Sequence edits to a minibinder against a DUF6194 domain protein

The starting design is a helical minibinder of 75 residues that sits with its third and fourth helices against strands and loops of the target, a DUF6194 domain-containing protein from Actinomycetota. Nothing here is measured: every structure and every effect on binding is predicted.

The target sequence, which may be one domain of the protein: MHADEVKRYICDTFAGVSPVQSAGDTFFVYDPHDDLPAERMFPFAALLTSDSHDSASDLARRGSFRLDIGLMEATYRSRFGDATSEVDHTARDVLMPHPVHASRSWACVVDPAGLDGIAPLLAEAHELAARKHANRRAATS

The starting binder: MKKSNSLKVFDAFSEKAKSRGYLKNKELKELLEKLREYIQKKNASFLIPAILKMINGTEEEVLKFLKGIIEQFIN

The two are predicted to dock like this:
């Protein structure tokens, strides 16, 4: 797949997604009313097209990108357990612990061939972000 | 080592605060330095949307933002 196809899928499929572009990267934030304060402006997923954040995935390869997804802790443990084995973060179309943010339950996939196995994870990340947003509104009302 | 995108975005934000005279506030200057160290050490790319949202903030808004981020992730 191309990075633009993944970006369109995320923005078209999930309600309230606000894409934030920076130097060819896209950060997907849940901000349904375009009013999120800066101190809450954190992504639930990201799309990286270069090695400018980290060099673990060798994204300089032609057309390569990495999709980063913020998982629920329970889902992260179910998928990866307490794995201590080395991960090849250049592997394509493989869901992996995030090379930098695994401690925050983030996962990634380089050059996914399709979205079938990934779409449920994106939906969960989006739902978690929406739940946090709703909880904060309830606390301030 | 090459400067990460998160650090490039932060340094642009910090340079705007400087050009607007906000670094005369010593607390704000110290908090900027502390957050820079965190971003560099942790490769904190997840902060990029937050930093971009605050790029045109007033001195009071920037100070509140810096305090809030440091409390959430550093302290």
């Amino acid at each position: 797949m191309h990075a633009d196809e993944v970006k369109r899928y995320i923005c078209d499929t999930f309600a309230g997604v606000s894409p934030v572009q920076s130097a060819g990267d896209t950060f997907f934030v849940y901000d349904p009313h375009d009013d999120l304060p800066a101190e809450r402006m954190f992504p639930f997923a990201a799309l990286l097209t270069s090695d400018s954040h980290d060099s673990a995935s060798d994204l300089a390869r032609r057309g390569s990108f990495r999709l980063d997804i913020g998982l629920m802790e329970a889902t992260y443990r179910s998928r990866f357990g307490d794995a201590t084995s080395e991960v090849d973060h250049t592997a394509r179309d493989v869901l992996m612990p995030h090379p930098v943010h695994a401690s925050r339950s983030w996962a990634c996939v380089v050059d996914p061939a399709g979205l079938d196995g990934i779409a449920p994870l994106l939906a969960e990340a989006h739902e978690l972000a929406a739940r946090k947003h709703a909880n904060r509104r309830a606390a301030t009302s | 080592m090459k400067k990460s995108n998160s650090l490039k975005v932060f340094d642009a934000f910090s340079e705007k605060a400087k050009s607007r005279g906000y670094l005369k506030n010593k607390e704000l200057k110290e908090l900027l330095e502390k957050l820079r160290e965190y971003i560099q050490k942790k490769n904190a790319s997840f902060l990029i949307p937050a930093i971009l949202k605050m790029i045109n903030g007033t001195e009071e808004e920037v100070l509140k933002f810096l305090k809030g981020i440091i409390e959430q992730f550093i302290n």

In binder helix 3, P49 rests on target V20, F27, V29 and M41, while S45 and I48 also meet F27. Binder F46 lies against target P43, H101 and R104, and binder A50 shares a backbone hydrogen bond with target M41. Binder L47, I69, Q72 and F73 gather around target F42, and N5 in helix 1 reaches target S52 and H53. Each round edits the parent sequence, meaning the best design so far.

Round 1 makes N5A. If the binder takes on this edit, its engagement with the target will likely be enhanced. Alanine keeps the backbone hydrogen bond to target S52 and still lies against S52 and H53, so the contacts do not explain the gain. Its greater liking for a helix may contribute. N5A is carried forward.

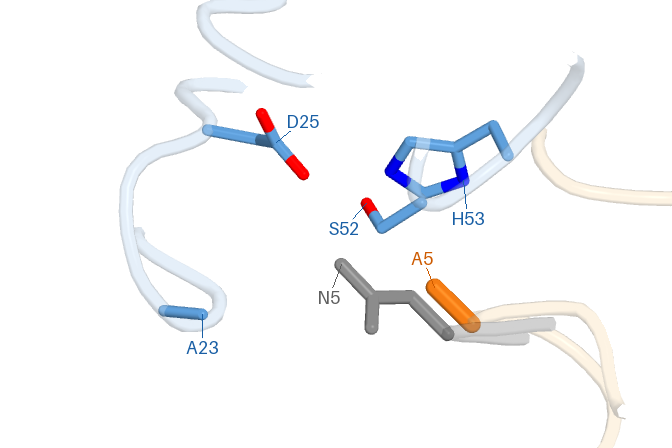
N5A beside target D25, S52 and H53, with the old side chain gray, the new one orange and target residues blue. Dashes in these pictures mark polar contacts in a single prediction; the text goes by what most predictions agree on, which may be fewer bonds.

Round 2, variant A50D, gives a large loss of predicted affinity. Alanine only grazes target A38, M41 and F42, yet with aspartate the binder has no reliable placement. The backbones run close here, probably leaving little room for a larger side chain and little water for a charge.

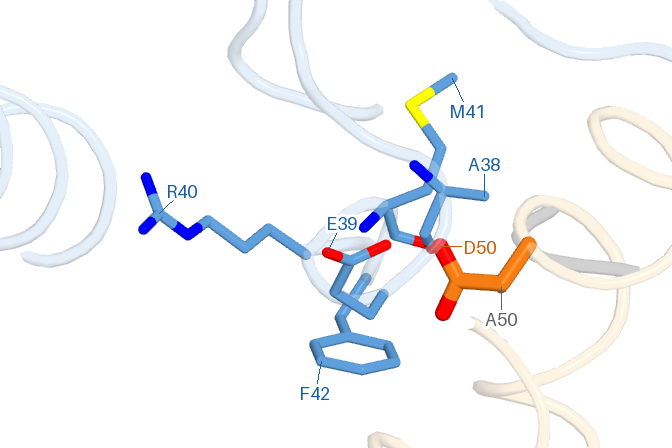
A50D, laid onto the parent's pose, with target A38 through F42.

Round 3 makes N43Q + A50F, and the modelled affinity of the binder for the target falls sharply. Binder Q43 stays against target V100 but loses asparagine's hydrogen bonds with H53 and H101. F50 spreads over target A38, E39, M41 and F42, while binder L47 and I69 come off F42. The ring may wedge the helices away, though either edit could be responsible. New contacts from binder S6 and I48 to target H53 do not compensate.

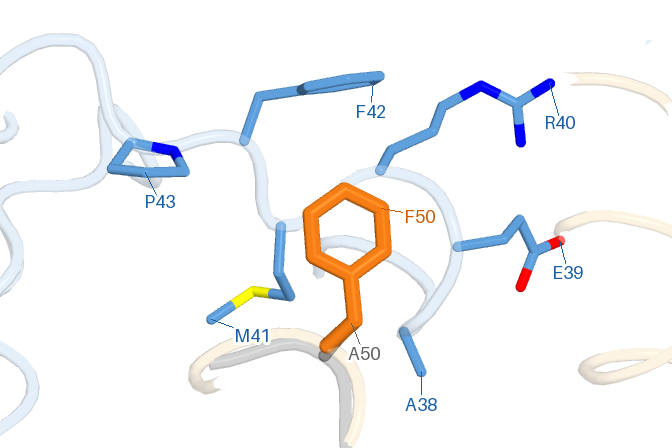
A50F with target A38 through P43.

Round 4 makes K42R + L52R + K53N + Q72E, and the direction of predicted binding is steeply downward. Binder N53 loses lysine's hydrogen bond to the backbone of target L36. E72 loses the bond to the backbone of target E39 and most of its contact with F42. Both arginines stay at the fringe, like the residues they replace. The lost bonds may matter, but no edit is isolated.

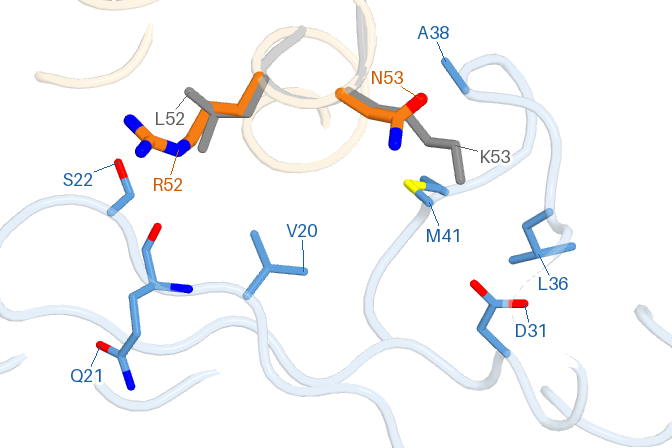
K53N and L52R with target V20, Q21, S22, L36, A38 and M41.

With A5Q + A50D + M54V + I69H in round 5, the computed association with the target seems to deteriorate severely. No dependable complex emerges, so the parent's contacts from these positions to target S52, H53, A38, E39 and F42 cannot be compared. A50D has this effect alone, leaving little to learn about its companions.

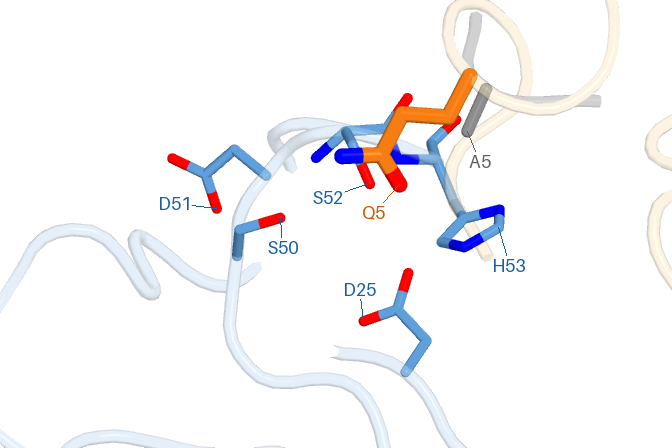
A5Q, laid onto the parent's pose, with target D25, S52 and H53.

If the binder takes on S6A + P49L + L52I + F65M, as in round 6, its engagement is predicted to be greatly impaired. The variant finds no convincing position. In the parent, S6 and L52 are marginal, F65 lies on target A38 and E39, and P49 fills the hydrophobic patch around target F27. Losing that compact ring is a plausible cause, though unproven.

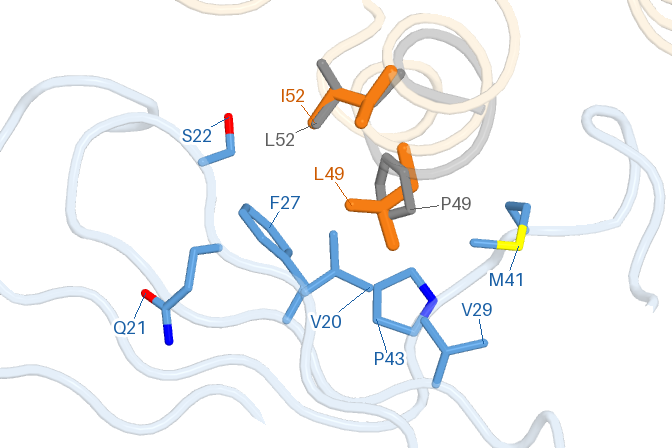
P49L and L52I with target V20, S22, F27, V29 and M41.

Round 7, variant S45T + F46Y, gives a gain in predicted affinity. Binder S45 in the parent touches target H53 and hydrogen bonds to H101; threonine gives up that bond and meets both F27 and H53. Y46 stays on target H101 and R104 but leaves P43. Threonine's extra methyl group may suit the aromatic neighbours, although this round cannot separate the edits. Both are carried forward.

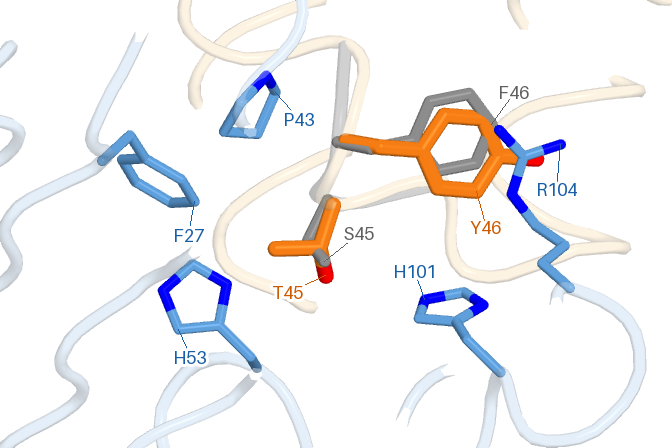
F46Y and S45T with target F27, P43, H53, H101 and R104.

With A44P in round 8, the expected affinity for the target falls a long way. Either residue only brushes target H101, but the surroundings shift. Binder N43, T45 and P49 lose contact with target V100, F27 and M41 respectively, while T45 gains a hydrogen bond to target H101 and binder F73 reaches target R104. Proline probably constrains the loop entering helix 3 and changes how that helix sits.

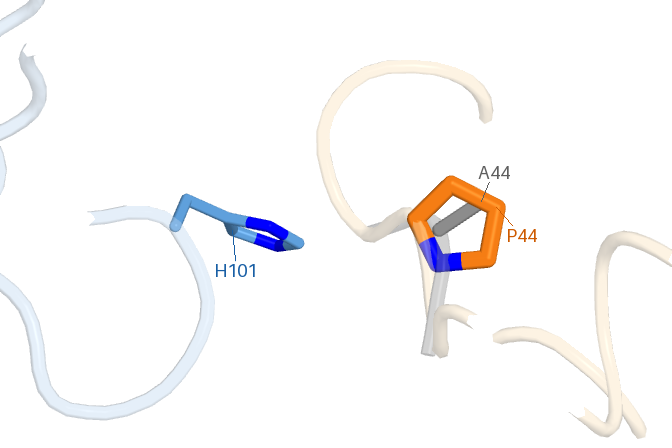
A44P beside target H101.

Round 9 makes A5K + F65L, and predicted binding moves strongly downward. K5 keeps alanine's contacts and adds hydrogen bonds to target S22 and a salt bridge with D25. L65 touches target A38 and E39, as phenylalanine does. However, binder A50 loses its backbone bond with target M41, and binder I69 leaves target E39 and F42, though F73 reaches target R104. New polar contacts at the edge apparently cannot pay for a loosened centre.

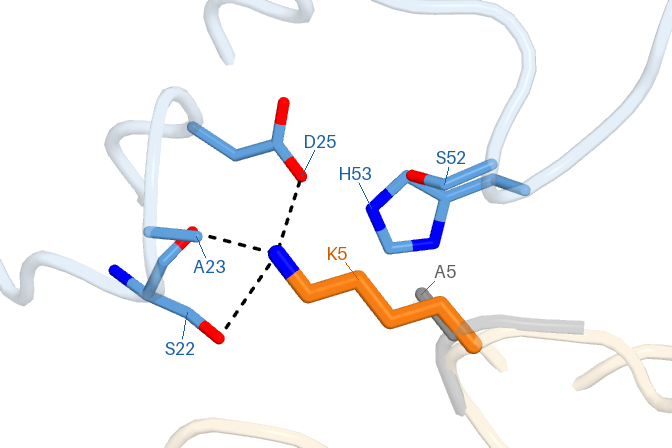
A5K with target S22, D25, S52 and H53.

With Y46F + L52Q + I69V + Q72R in round 10, the modelled association seems to deteriorate greatly. F46 regains target P43, and Q52 hydrogen bonds to target Q21 and S22. The shorter V69 no longer reaches target E39 or F42. R72 stays on target F42 but loses the bond to E39 and approaches the positive R136. Binder A50's bond with target M41 also goes, as does binder N43's contact with target V100. The shared losses at positions 50 and 69 suggest the same loosening as in round 9.

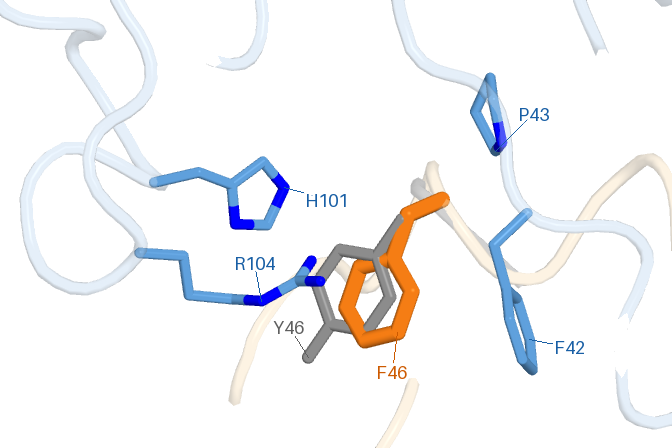
Y46F with target F42, P43, H101 and R104.

Round 11 makes M1S + K42E + M54A + Q72K. If the binder takes these on, its engagement with the target is expected to be enhanced. Binder position 1 stays off the target, position 42 remains marginal, and A54 gives up most of methionine's contact with target A38. K72 keeps target F42, loses the bond to E39 and sits near R136, so that charge pairing can be tolerated. The gain may come from elsewhere: binder T45 hydrogen bonds to target H53, A50 settles against target M41, and K64 meets target E39. No single edit can be credited, and all are carried forward.

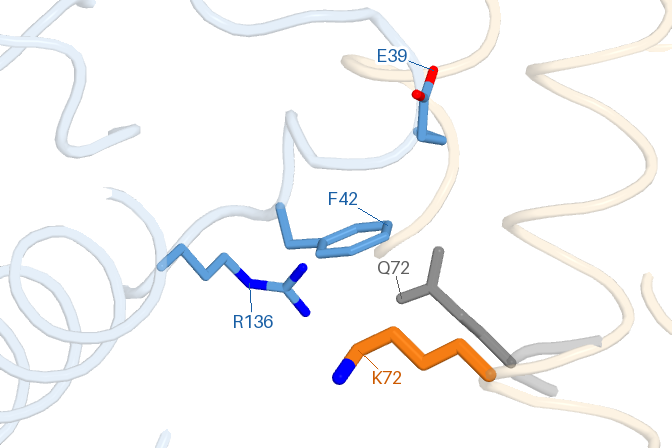
Q72K with target E39, F42 and R136.

Round 12, variant S19E + I55K, gives roughly equal predicted affinity. Neither binder position has a lasting contact with the target before or after, which probably explains why charges are accepted. Binder Y46 loses a contact with target P43 that the current parent shows, at no evident cost. The parent sequence stays.

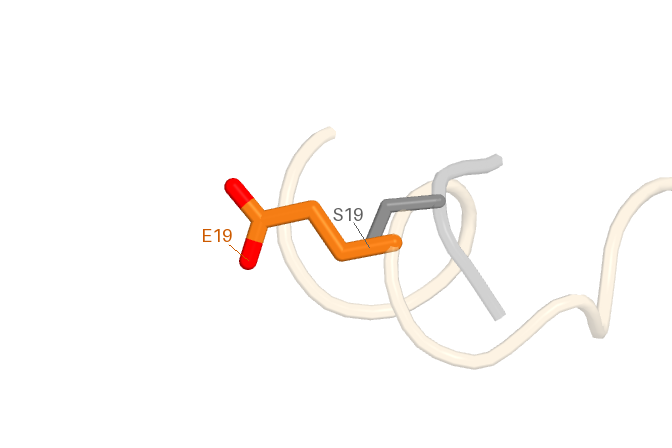
S19E, with no target residue near enough to draw.

With Y38Q + L52Y + A54D + F73E in round 13, the computed affinity falls steeply, and the binder cannot be placed with confidence. In the parent, Y38, L52 and A54 only skim the target, whereas F73 lies on target F42 and R104. Trading that ring for a carboxylate, and adding another near target A38, may spoil a largely nonpolar fit. The individual effects are unresolved.

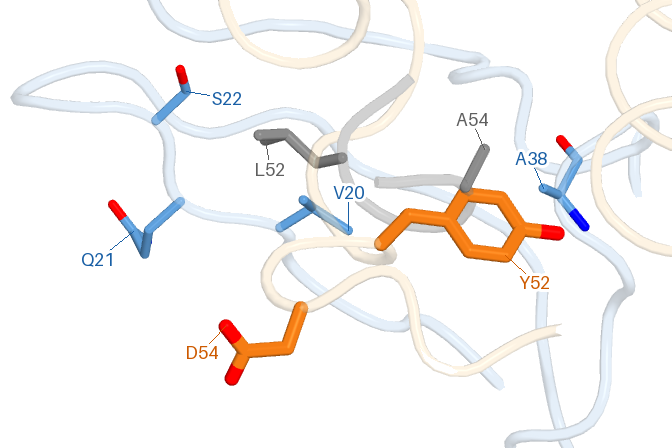
L52Y and A54D, laid onto the parent's pose, with target V20, Q21, S22 and A38.

Round 14 makes S6V + P49D, and the direction of modelled binding is sharply downward. No trustworthy bound arrangement appears. Binder S6 only grazes target H53, but P49 covers target V20, F27, V29, M41 and P43. Burying aspartate there should be costly. Together with round 6, this suggests that both shape and nonpolar character matter, although both rounds also change S6.

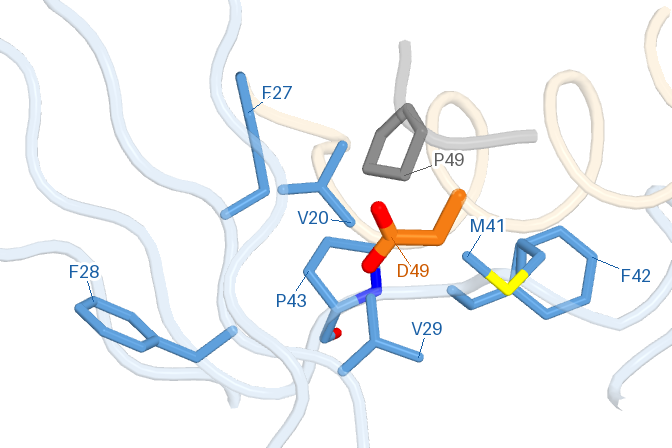
P49D with target V20, F27, V29, M41 and P43.

With S4N + A44G + A50H + K64L in round 15, the predicted association seems to deteriorate badly. Binder N4 stays peripheral and G44 leaves the target. H50 hydrogen bonds to the backbone of target A38 and M41 and presses on R40, M41 and F42, while L64 loses lysine's salt bridge with target E39. Binder L47 comes off target F42, N43 loses its bond to target H101, and Y46 shifts from target R104 toward F27 and D68, with binder Y38 now bonding to R104. As in round 3, bulk at position 50 may displace the helix, but the other edits could contribute.

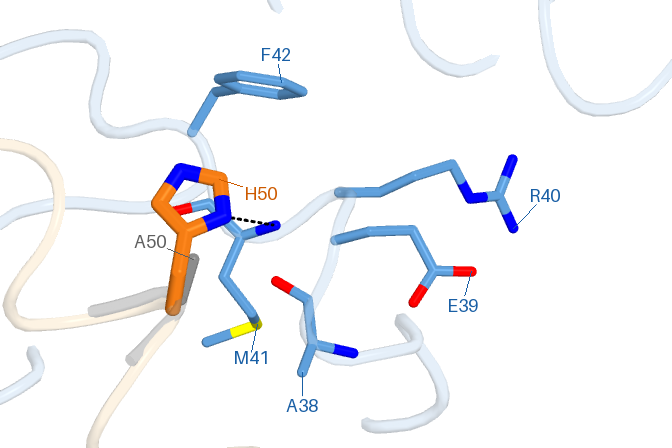
A50H with target A38 through F42.

If the binder takes on Y46F alone, as in round 16, its predicted engagement will likely be preserved. Both rings lie against target P43, H101 and R104, and only binder N43's contact with target V100 is lost. The hydroxyl appears dispensable, which points to S45T for the gain in round 7 and away from Y46F for the loss in round 10. The parent sequence stays.

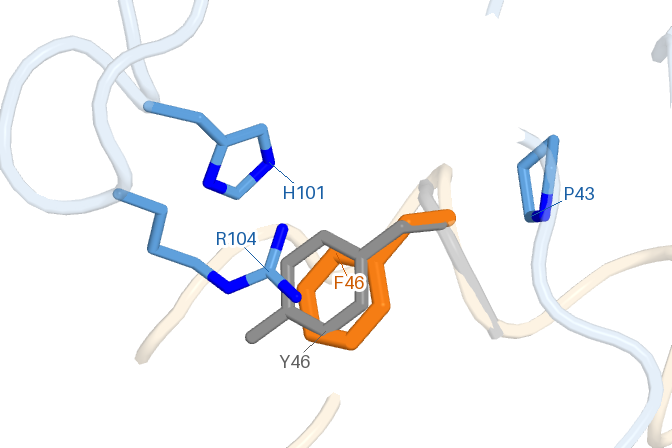
Y46F with target P43, H101 and R104.

The best design is that of round 11, carrying M1S + N5A + K42E + S45T + F46Y + M54A + Q72K. Its interface is confidently modelled, and it is predicted to bind far better than the starting design.

Its sequence: SKKSASLKVFDAFSEKAKSRGYLKNKELKELLEKLREYIQKENATYLIPAILKAINGTEEEVLKFLKGIIEKFIN

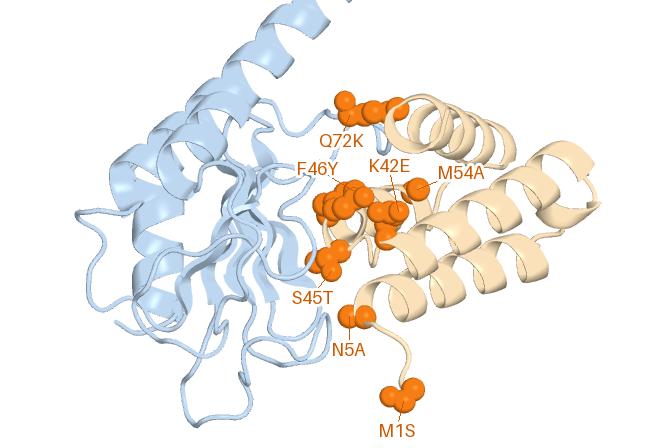
The whole final complex, with the target pale blue, the binder pale orange and side chains that differ from the start as orange spheres.

The predictions favor a binder whose helix 3 sits close against the target. That means proline at 49 on the patch of target V20, F27, V29, M41 and P43, and alanine at 50, where the backbone bonds to target M41. They favor threonine at 45 against target F27 and H53, and either phenylalanine or tyrosine at 46 against target H101 and R104. Hydrophobic binder L47, I69 and F73 cover target F42, binder K64 and F65 meet target E39, and binder N43 hydrogen bonds to target H53 and H101, although none of these is tested alone. At binder position 5, alanine is enough to keep the backbone bond with target S52.

The predictions most directly disfavor aspartate at binder position 50 and proline at 44. Combined edits also argue against bulky residues at 50, replacing P49, and shrinking or charging the hydrophobic side chains at 65, 69 and 73. Charges are tolerated at 19 and 55, away from the target, but extra polar contacts at the rim are not favored when the central fit loosens with them.